Student: How does a binder cover a mostly nonpolar helical surface while also satisfying the charged and polar groups around it? That is the problem at this site on a STAS domain-containing protein from Pseudomonadota.

The target sequence is MNESLSWEKAGQTLILRGILDRDSLLPLWQQKEKLLTNINDINVSQLEHVDSTGLALLVRFKYHMQKEGVELLFSGVSERLSTLIMLYDLQEIIIDS

The starting design, an 82-residue minibinder, is SLFKILLKIIEGALNIAKKRYKRTRKSKFKRAAETIQGYKSKAEAIIASGDESDAAESTLTSLFFKAFDVGQQILDAPDNDN

A model of the two together, with the target as the first chain:
Amino acid sequence: MNESLSWEKAGQTLILRGILDRDSLLPLWQQKEKLLTNINDINVSQLEHVDSTGLALLVRFKYHMQKEGVELLFSGVSERLSTLIMLYDLQEIIIDS
Amino acid sequence: SLFKILLKIIEGALNIAKKRYKRTRKSKFKRAAETIQGYKSKAEAIIASGDESDAAESTLTSLFFKAFDVGQQILDAPDNDN
Repeated sequence: MNESLSWEKAGQTLILRGILDRDSLLPLWQQKEKLLTNINDINVSQLEHVDSTGLALLVRFKYHMQKEGVELLFSGVSERLSTLIMLYDLQEIIIDS
Repeated sequence: SLFKILLKIIEGALNIAKKRYKRTRKSKFKRAAETIQGYKSKAEAIIASGDESDAAESTLTSLFFKAFDVGQQILDAPDNDN
């Protein structure tokens, strides 16, 4: 098995690593209040894989921060993740924000 | 509004199911579309009620994740199975 999902905060960036999918996302979701405090960017460049529910979590995080008056940006979007974003027609929300 | 944005995004998952049904005509993709349509209808009811409580937001969030879970199941499914 390859690495599971992990994360760290670096300044105002939350860095995600590994696999973000239906089987890995729950600990990240459960800690969202703590993890999303004082950030404005989520770096996804080190995610090896993202499925549809992982994408849904990222969208929900952007919306959570929007309610707090913060425009959350996503950096390091891969070609594969971009393809998934386009399948769901989410480019305005995730990429073009 | 927040709730209307999440509803629009649920529509993305519905469109994936509808496109797959159009391409394959397999009933499993029609049923998947019907399932997501149900989630969308429940979200519409919450919006129409005007309920913006934490409980309503939690319910809408759950519907949103369920829709994308079905969406992923569709993306994983082969065209030639039931």

Tutor: Every structure and outcome here is a computational prediction, and none is confirmed by experiment. The binder's first helix lies against target residues including Tyr63, Tyr88, Leu90 and Ile93. Its third helix covers the target's Ala56 and Leu57 and reaches the polar Arg22, Asp51 and Ser52. Each mutant is compared with the working design, meaning the best so far.

Student: What happens with tyrosine in place of the binder's Phe65?

Tutor: A large predicted loss, so phenylalanine stays. Phe65, in the third helix, rests against the target's Trp29, Ala56 and Leu57. The mutant has no reliable modelled placement, so its contacts cannot be read. The added hydroxyl may be hard to accommodate among those nonpolar neighbours.

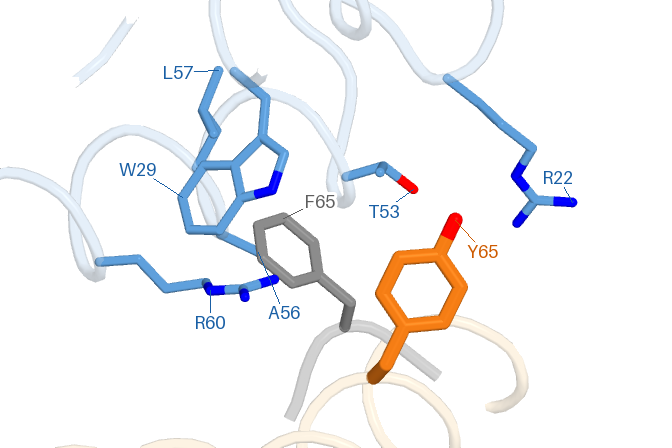
Tyrosine (orange) in place of the binder's Phe65 (gray), with target residues in blue, including Trp29, Ala56 and Leu57. These views use one predicted model apiece and draw its polar contacts as dashes; only those that persist from model to model count as bonds in the text.

Student: And leucine in place of Gly71, in the same helix?

Tutor: That also gives a large predicted loss and is dropped. Gly71 only grazes the target's Ser52 and Tyr88, and with leucine no dependable arrangement of the complex emerges. Perhaps the helix passes too close to the target here to admit a bulky side chain.

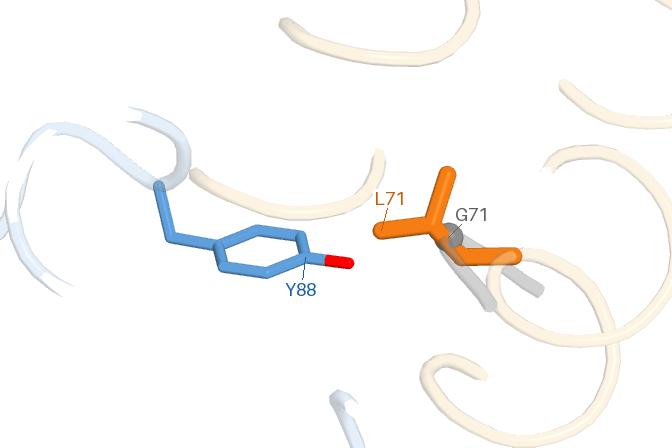
Leucine in place of the binder's Gly71, with the target's Tyr88.

Student: What about methionine in place of the binder's Phe64?

Tutor: It brings a predicted gain, and Met64 enters the working design. From the third helix, phenylalanine touches the target's Ala56 and Val59, whereas methionine touches Ala56 and Arg60. A flexible nonpolar chain may follow this surface more easily than a rigid ring.

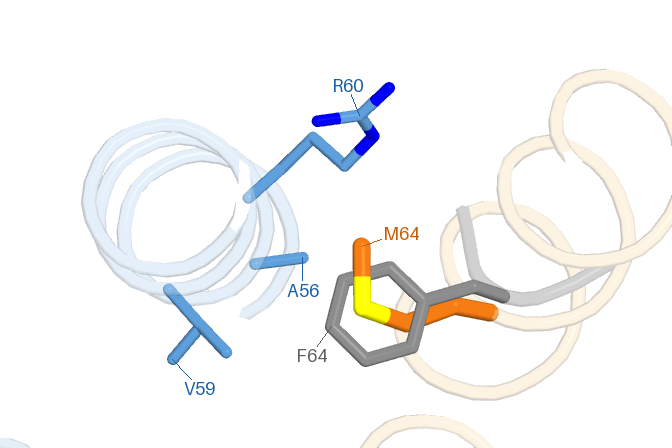
Methionine in place of the binder's Phe64, with the target's Ala56, Val59 and Arg60.

Student: How does histidine in place of the binder's Asp69 fare?

Tutor: The prediction is essentially unchanged, and aspartate stays. Asp69, in the third helix, forms a salt bridge with the target's Arg22 and touches Thr53. Histidine lies against Arg22 and hydrogen bonds to it, so the charge pairing appears replaceable.

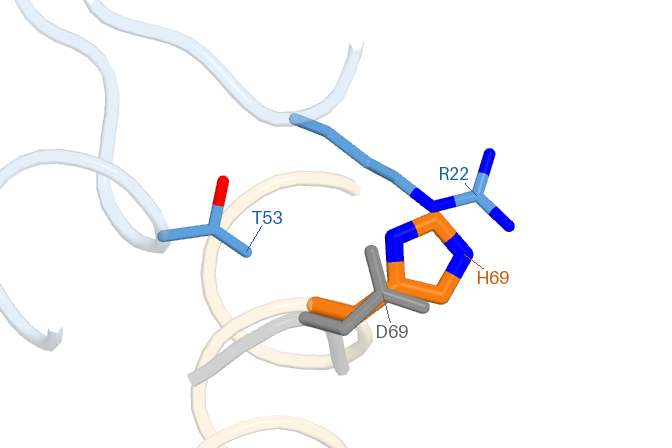
Histidine in place of the binder's Asp69, with the target's Arg22 and Thr53.

Student: A turn further along, what does aspartate in place of Gln72 do?

Tutor: It causes a large predicted loss and is not kept. Gln72 sits against the target's Asp51 and Ser52, hydrogen bonding to the serine's side chain and backbone. Aspartate keeps those bonds and adds a salt bridge to Arg22, while the binder's Leu75 gains contact with the target's Tyr88. However, it also puts a negative charge beside Asp51, and that repulsion may outweigh the additions.

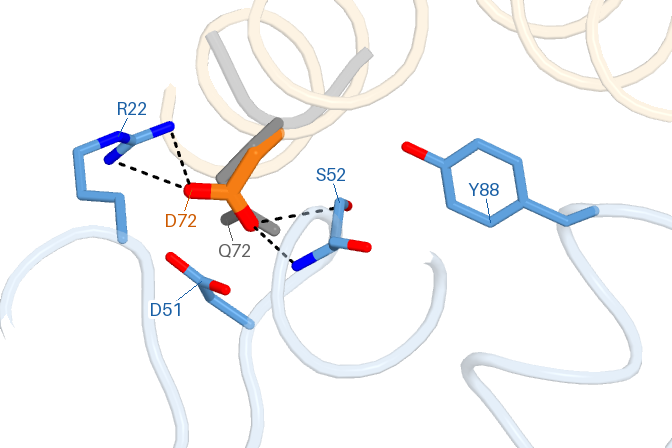
Aspartate in place of the binder's Gln72, with the target's Arg22, Asp51, Ser52 and Tyr88.

Student: And asparagine in place of Gln72?

Tutor: Again the predicted loss is large, so glutamine remains. Asparagine preserves the hydrogen bonds to the target's Ser52 and also bonds to Asp51, so the contacts do not explain the result. Its shorter reach might be awkward in this particular working design.

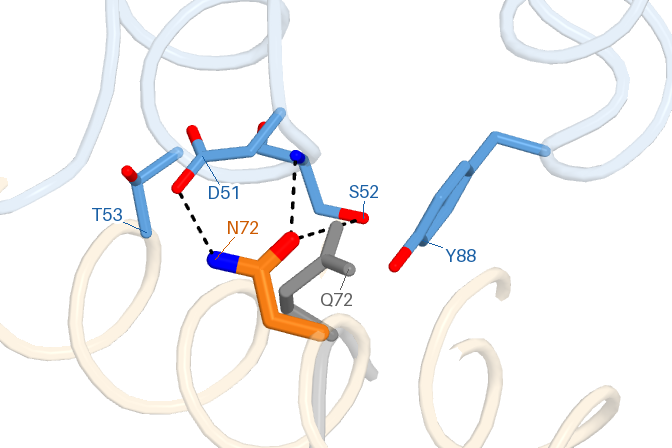
Asparagine in place of the binder's Gln72, with the target's Asp51, Ser52, Thr53 and Tyr88.

Student: In the binder's first helix, what about valine in place of Ile9?

Tutor: This mutant shows a predicted gain, and Val9 is carried forward with Met64. Isoleucine meets the target's Val59, Leu90 and Ile93, while valine, a carbon smaller, meets only Leu90. Lost contact does not itself explain a gain, though the smaller group may let the helix settle more comfortably.

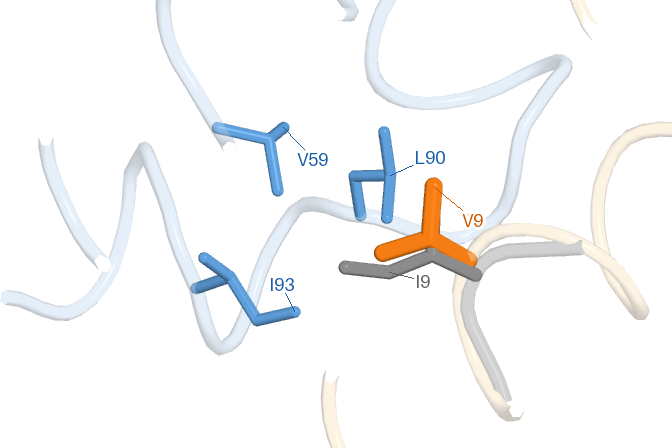
Valine in place of the binder's Ile9, with the target's Val59, Leu90 and Ile93.

Student: What comes of isoleucine in place of the binder's Phe65?

Tutor: A predicted loss, which leaves phenylalanine in position. The ring now covers the target's Ala56 and Leu57, but isoleucine reaches only Ala56. Elsewhere, the target's Tyr63 gains a hydrogen bond with the binder's Glu57 and loses contact with the binder's Leu6. Taken with the tyrosine mutant, this suggests a preference for a flat, wholly nonpolar ring.

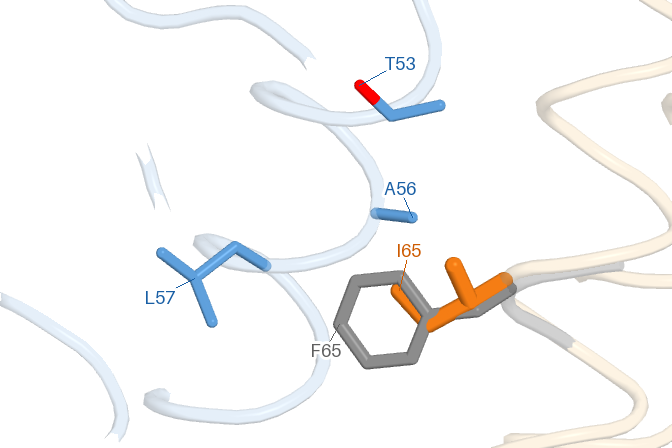
Isoleucine in place of the binder's Phe65, with the target's Thr53, Ala56 and Leu57.

Student: And valine in place of the binder's Ile74?

Tutor: The prediction holds level, and Ile74 is retained. Neither side chain makes lasting contact with the target from this third-helix position, which probably explains the indifference.

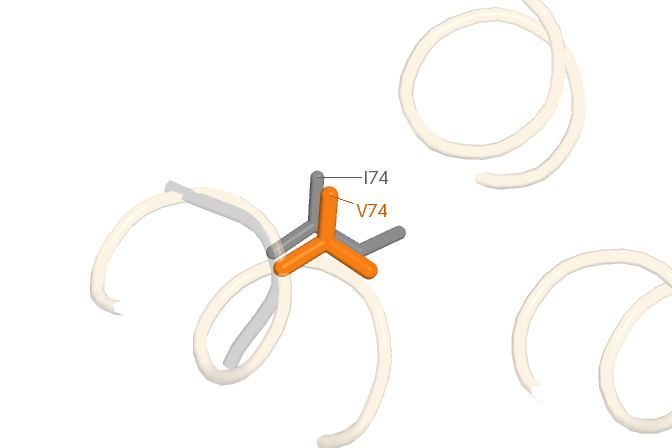
Valine in place of the binder's Ile74, with no target residue near enough to be drawn.

Student: What happens with lysine in place of the binder's Gln72?

Tutor: The result is a large predicted loss, and the mutation is set aside. Lysine forms a salt bridge with the target's Asp51 but gives up glutamine's hydrogen bonds to Ser52. New contacts from the binder's Lys8, Val9 and Glu57 to the target's Ile93, Val59 and Tyr63, respectively, do not rescue it. Pairing charges seems a poor substitute for the amide's fit against the serine.

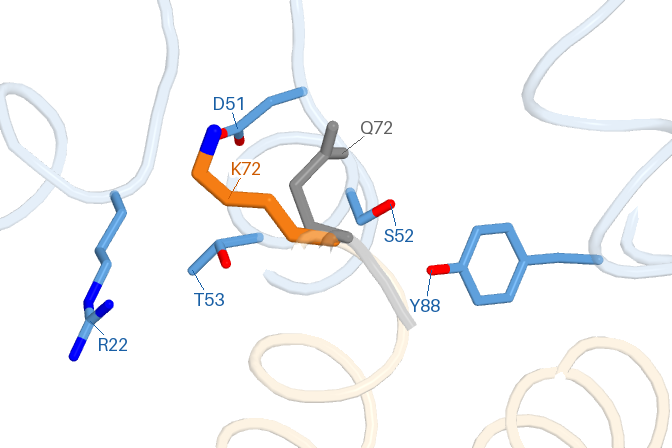
Lysine in place of the binder's Gln72, with target residues including Arg22, Asp51 and Ser52.

Student: How about glutamate in place of the binder's Asp69?

Tutor: No real change is predicted, so Asp69 stays. The longer acid makes the same salt bridge with the target's Arg22. The binder's Phe65 also picks up contact with the target's Thr53, without evident benefit.

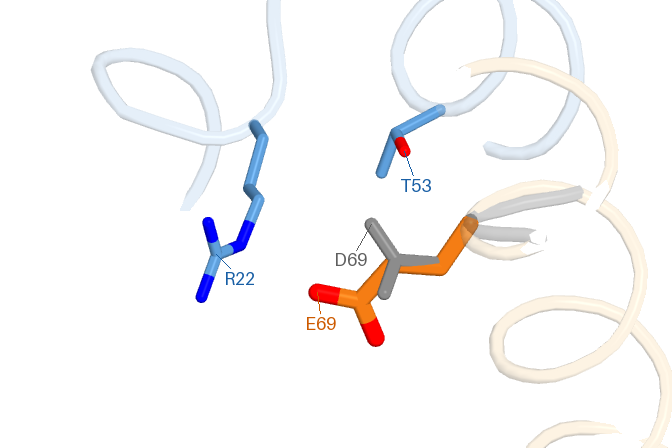
Glutamate in place of the binder's Asp69, with the target's Arg22 and Thr53.

Student: And alanine in place of Asp69?

Tutor: That too is predicted to be neutral and is not adopted. The salt bridge to the target's Arg22 disappears, alanine just brushes Thr53, and the binder's Phe65 again reaches that threonine. The bridge apparently adds little, as often happens when water competes for charged groups.

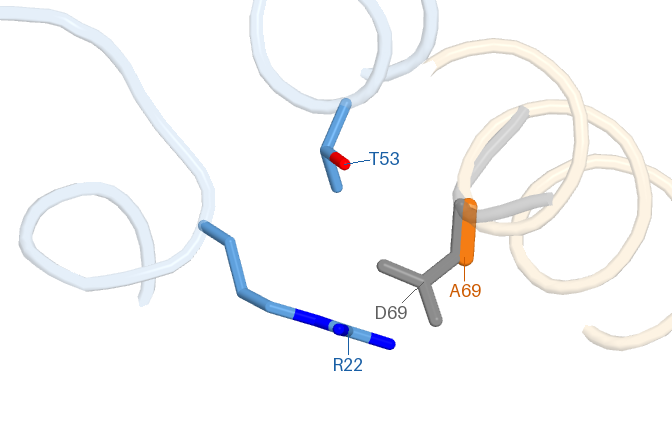
Alanine in place of the binder's Asp69, with the target's Arg22 and Thr53.

Student: Next door in the third helix, what does alanine in place of Phe68 do?

Tutor: It yields a predicted gain, and Ala68 joins Val9 and Met64 in the working design. Phenylalanine contacts the target's Ser52, Leu55, Ala56, Tyr88 and Leu90, whereas alanine keeps only Ser52. The binder's Ile5 now meets the target's Tyr63, Gln66 and Ile93. Meanwhile, the binder's Ala13, Glu57 and Met64 stop resting against the target's Tyr88, Lys67 and Arg60, respectively. Removing the ring may let the binder reseat itself, so a side chain that touches a broad area is not necessarily helping.

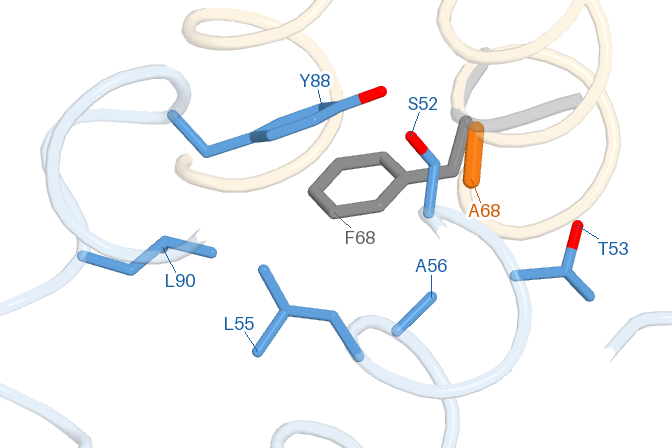
Alanine in place of the binder's Phe68, with target residues including Ser52, Leu55, Ala56, Tyr88 and Leu90.

Student: What about tyrosine in place of the binder's Lys8?

Tutor: It makes little predicted difference, and lysine is kept. Both residues lean on the target's Ile93 from the first helix. Lysine's hydrocarbon stem may already supply what the ring offers there.

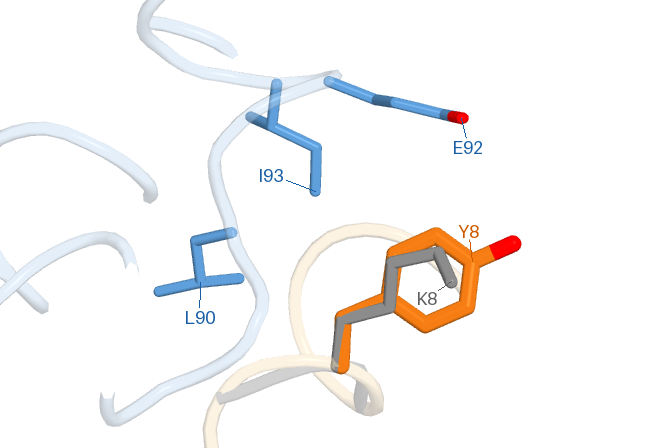
Tyrosine in place of the binder's Lys8, with the target's Leu90, Glu92 and Ile93.

Student: How does arginine in place of the binder's Asp69 fare?

Tutor: The mutant is predicted to do about as well as the working design, which keeps aspartate. Arginine lies against the target's Arg22, replacing a salt bridge with neighbouring positive charges. Tolerance of even this reversal suggests that charge matters little at this position.

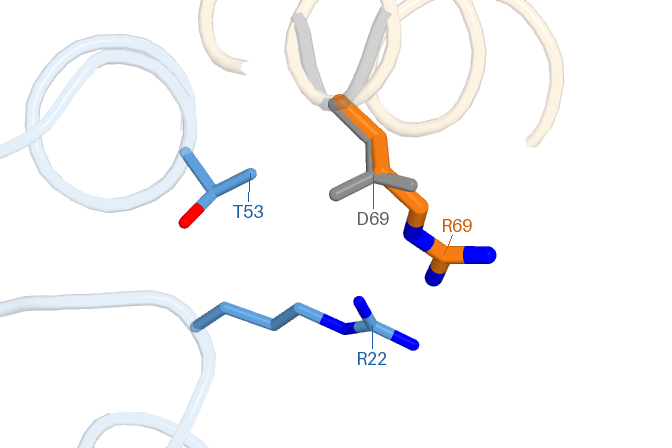
Arginine in place of the binder's Asp69, with the target's Arg22 and Thr53.

Student: What does asparagine in place of Gln72 do in the present working design?

Tutor: This time the prediction hardly moves, and Gln72 stays. As before, asparagine retains the hydrogen bonds to the target's Ser52 and also bonds to Asp51. In addition, the binder's Met64 and Asp69 settle against the target's Arg60 and Arg22, respectively. The same mutation gives a large predicted loss before Val9 and Ala68 are present. Together they may make a shorter amide easier to seat, though no mutant separates their roles in this.

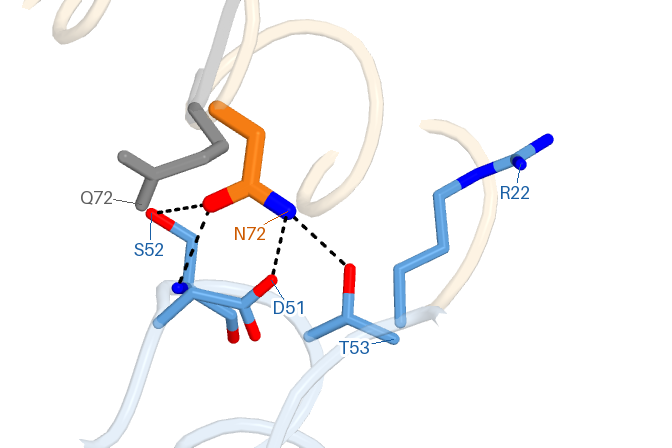
Asparagine in place of the binder's Gln72, with the target's Arg22, Asp51, Ser52 and Thr53.

Student: Which design comes out best overall?

Tutor: The one with valine in place of Ile9, methionine in place of Phe64 and alanine in place of Phe68. It shows a large predicted gain over the start, and its interface is modelled with confidence.

Its sequence is SLFKILLKVIEGALNIAKKRYKRTRKSKFKRAAETIQGYKSKAEAIIASGDESDAAESTLTSLMFKAADVGQQILDAPDNDN

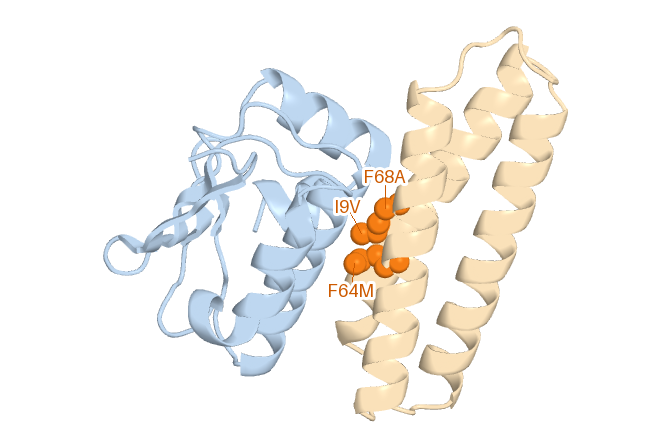
The whole final complex, with the target pale blue, the binder pale orange and the side chains that differ from the start as orange spheres.

Student: So what does this target want from a binder?

Tutor: The predictions favor nonpolar side chains of carefully limited size. On the binder, that means valine at 9 against the target's Val59 and Leu90, flexible methionine at 64 over Ala56, and alanine at 68 beside Ser52. Smaller is not always better, since binder position 65 favors phenylalanine, lying on the target's Thr53, Ala56 and Leu57, over both isoleucine and tyrosine.

At binder position 72, they favor a neutral amide that hydrogen bonds to the target's Ser52. Glutamine is the safer choice, because asparagine depends on the rest of the design. They argue against aspartate or lysine there, and against leucine at 71, where glycine serves. Binder position 69 accepts every replacement tried, and positions 8 and 74 tolerate tyrosine and valine, respectively.

Around this centre, the binder's Leu2, Phe3, Ile5 and Leu6 gather on the target's Tyr63, and the binder's Ile16 covers the target's Leu87 and Tyr88. The binder's Glu57 pairs with the target's Arg60 and Lys67, and the binder's Thr61 hydrogen bonds to that same arginine. These contacts belong to the favored model, although no mutant tests their individual worth.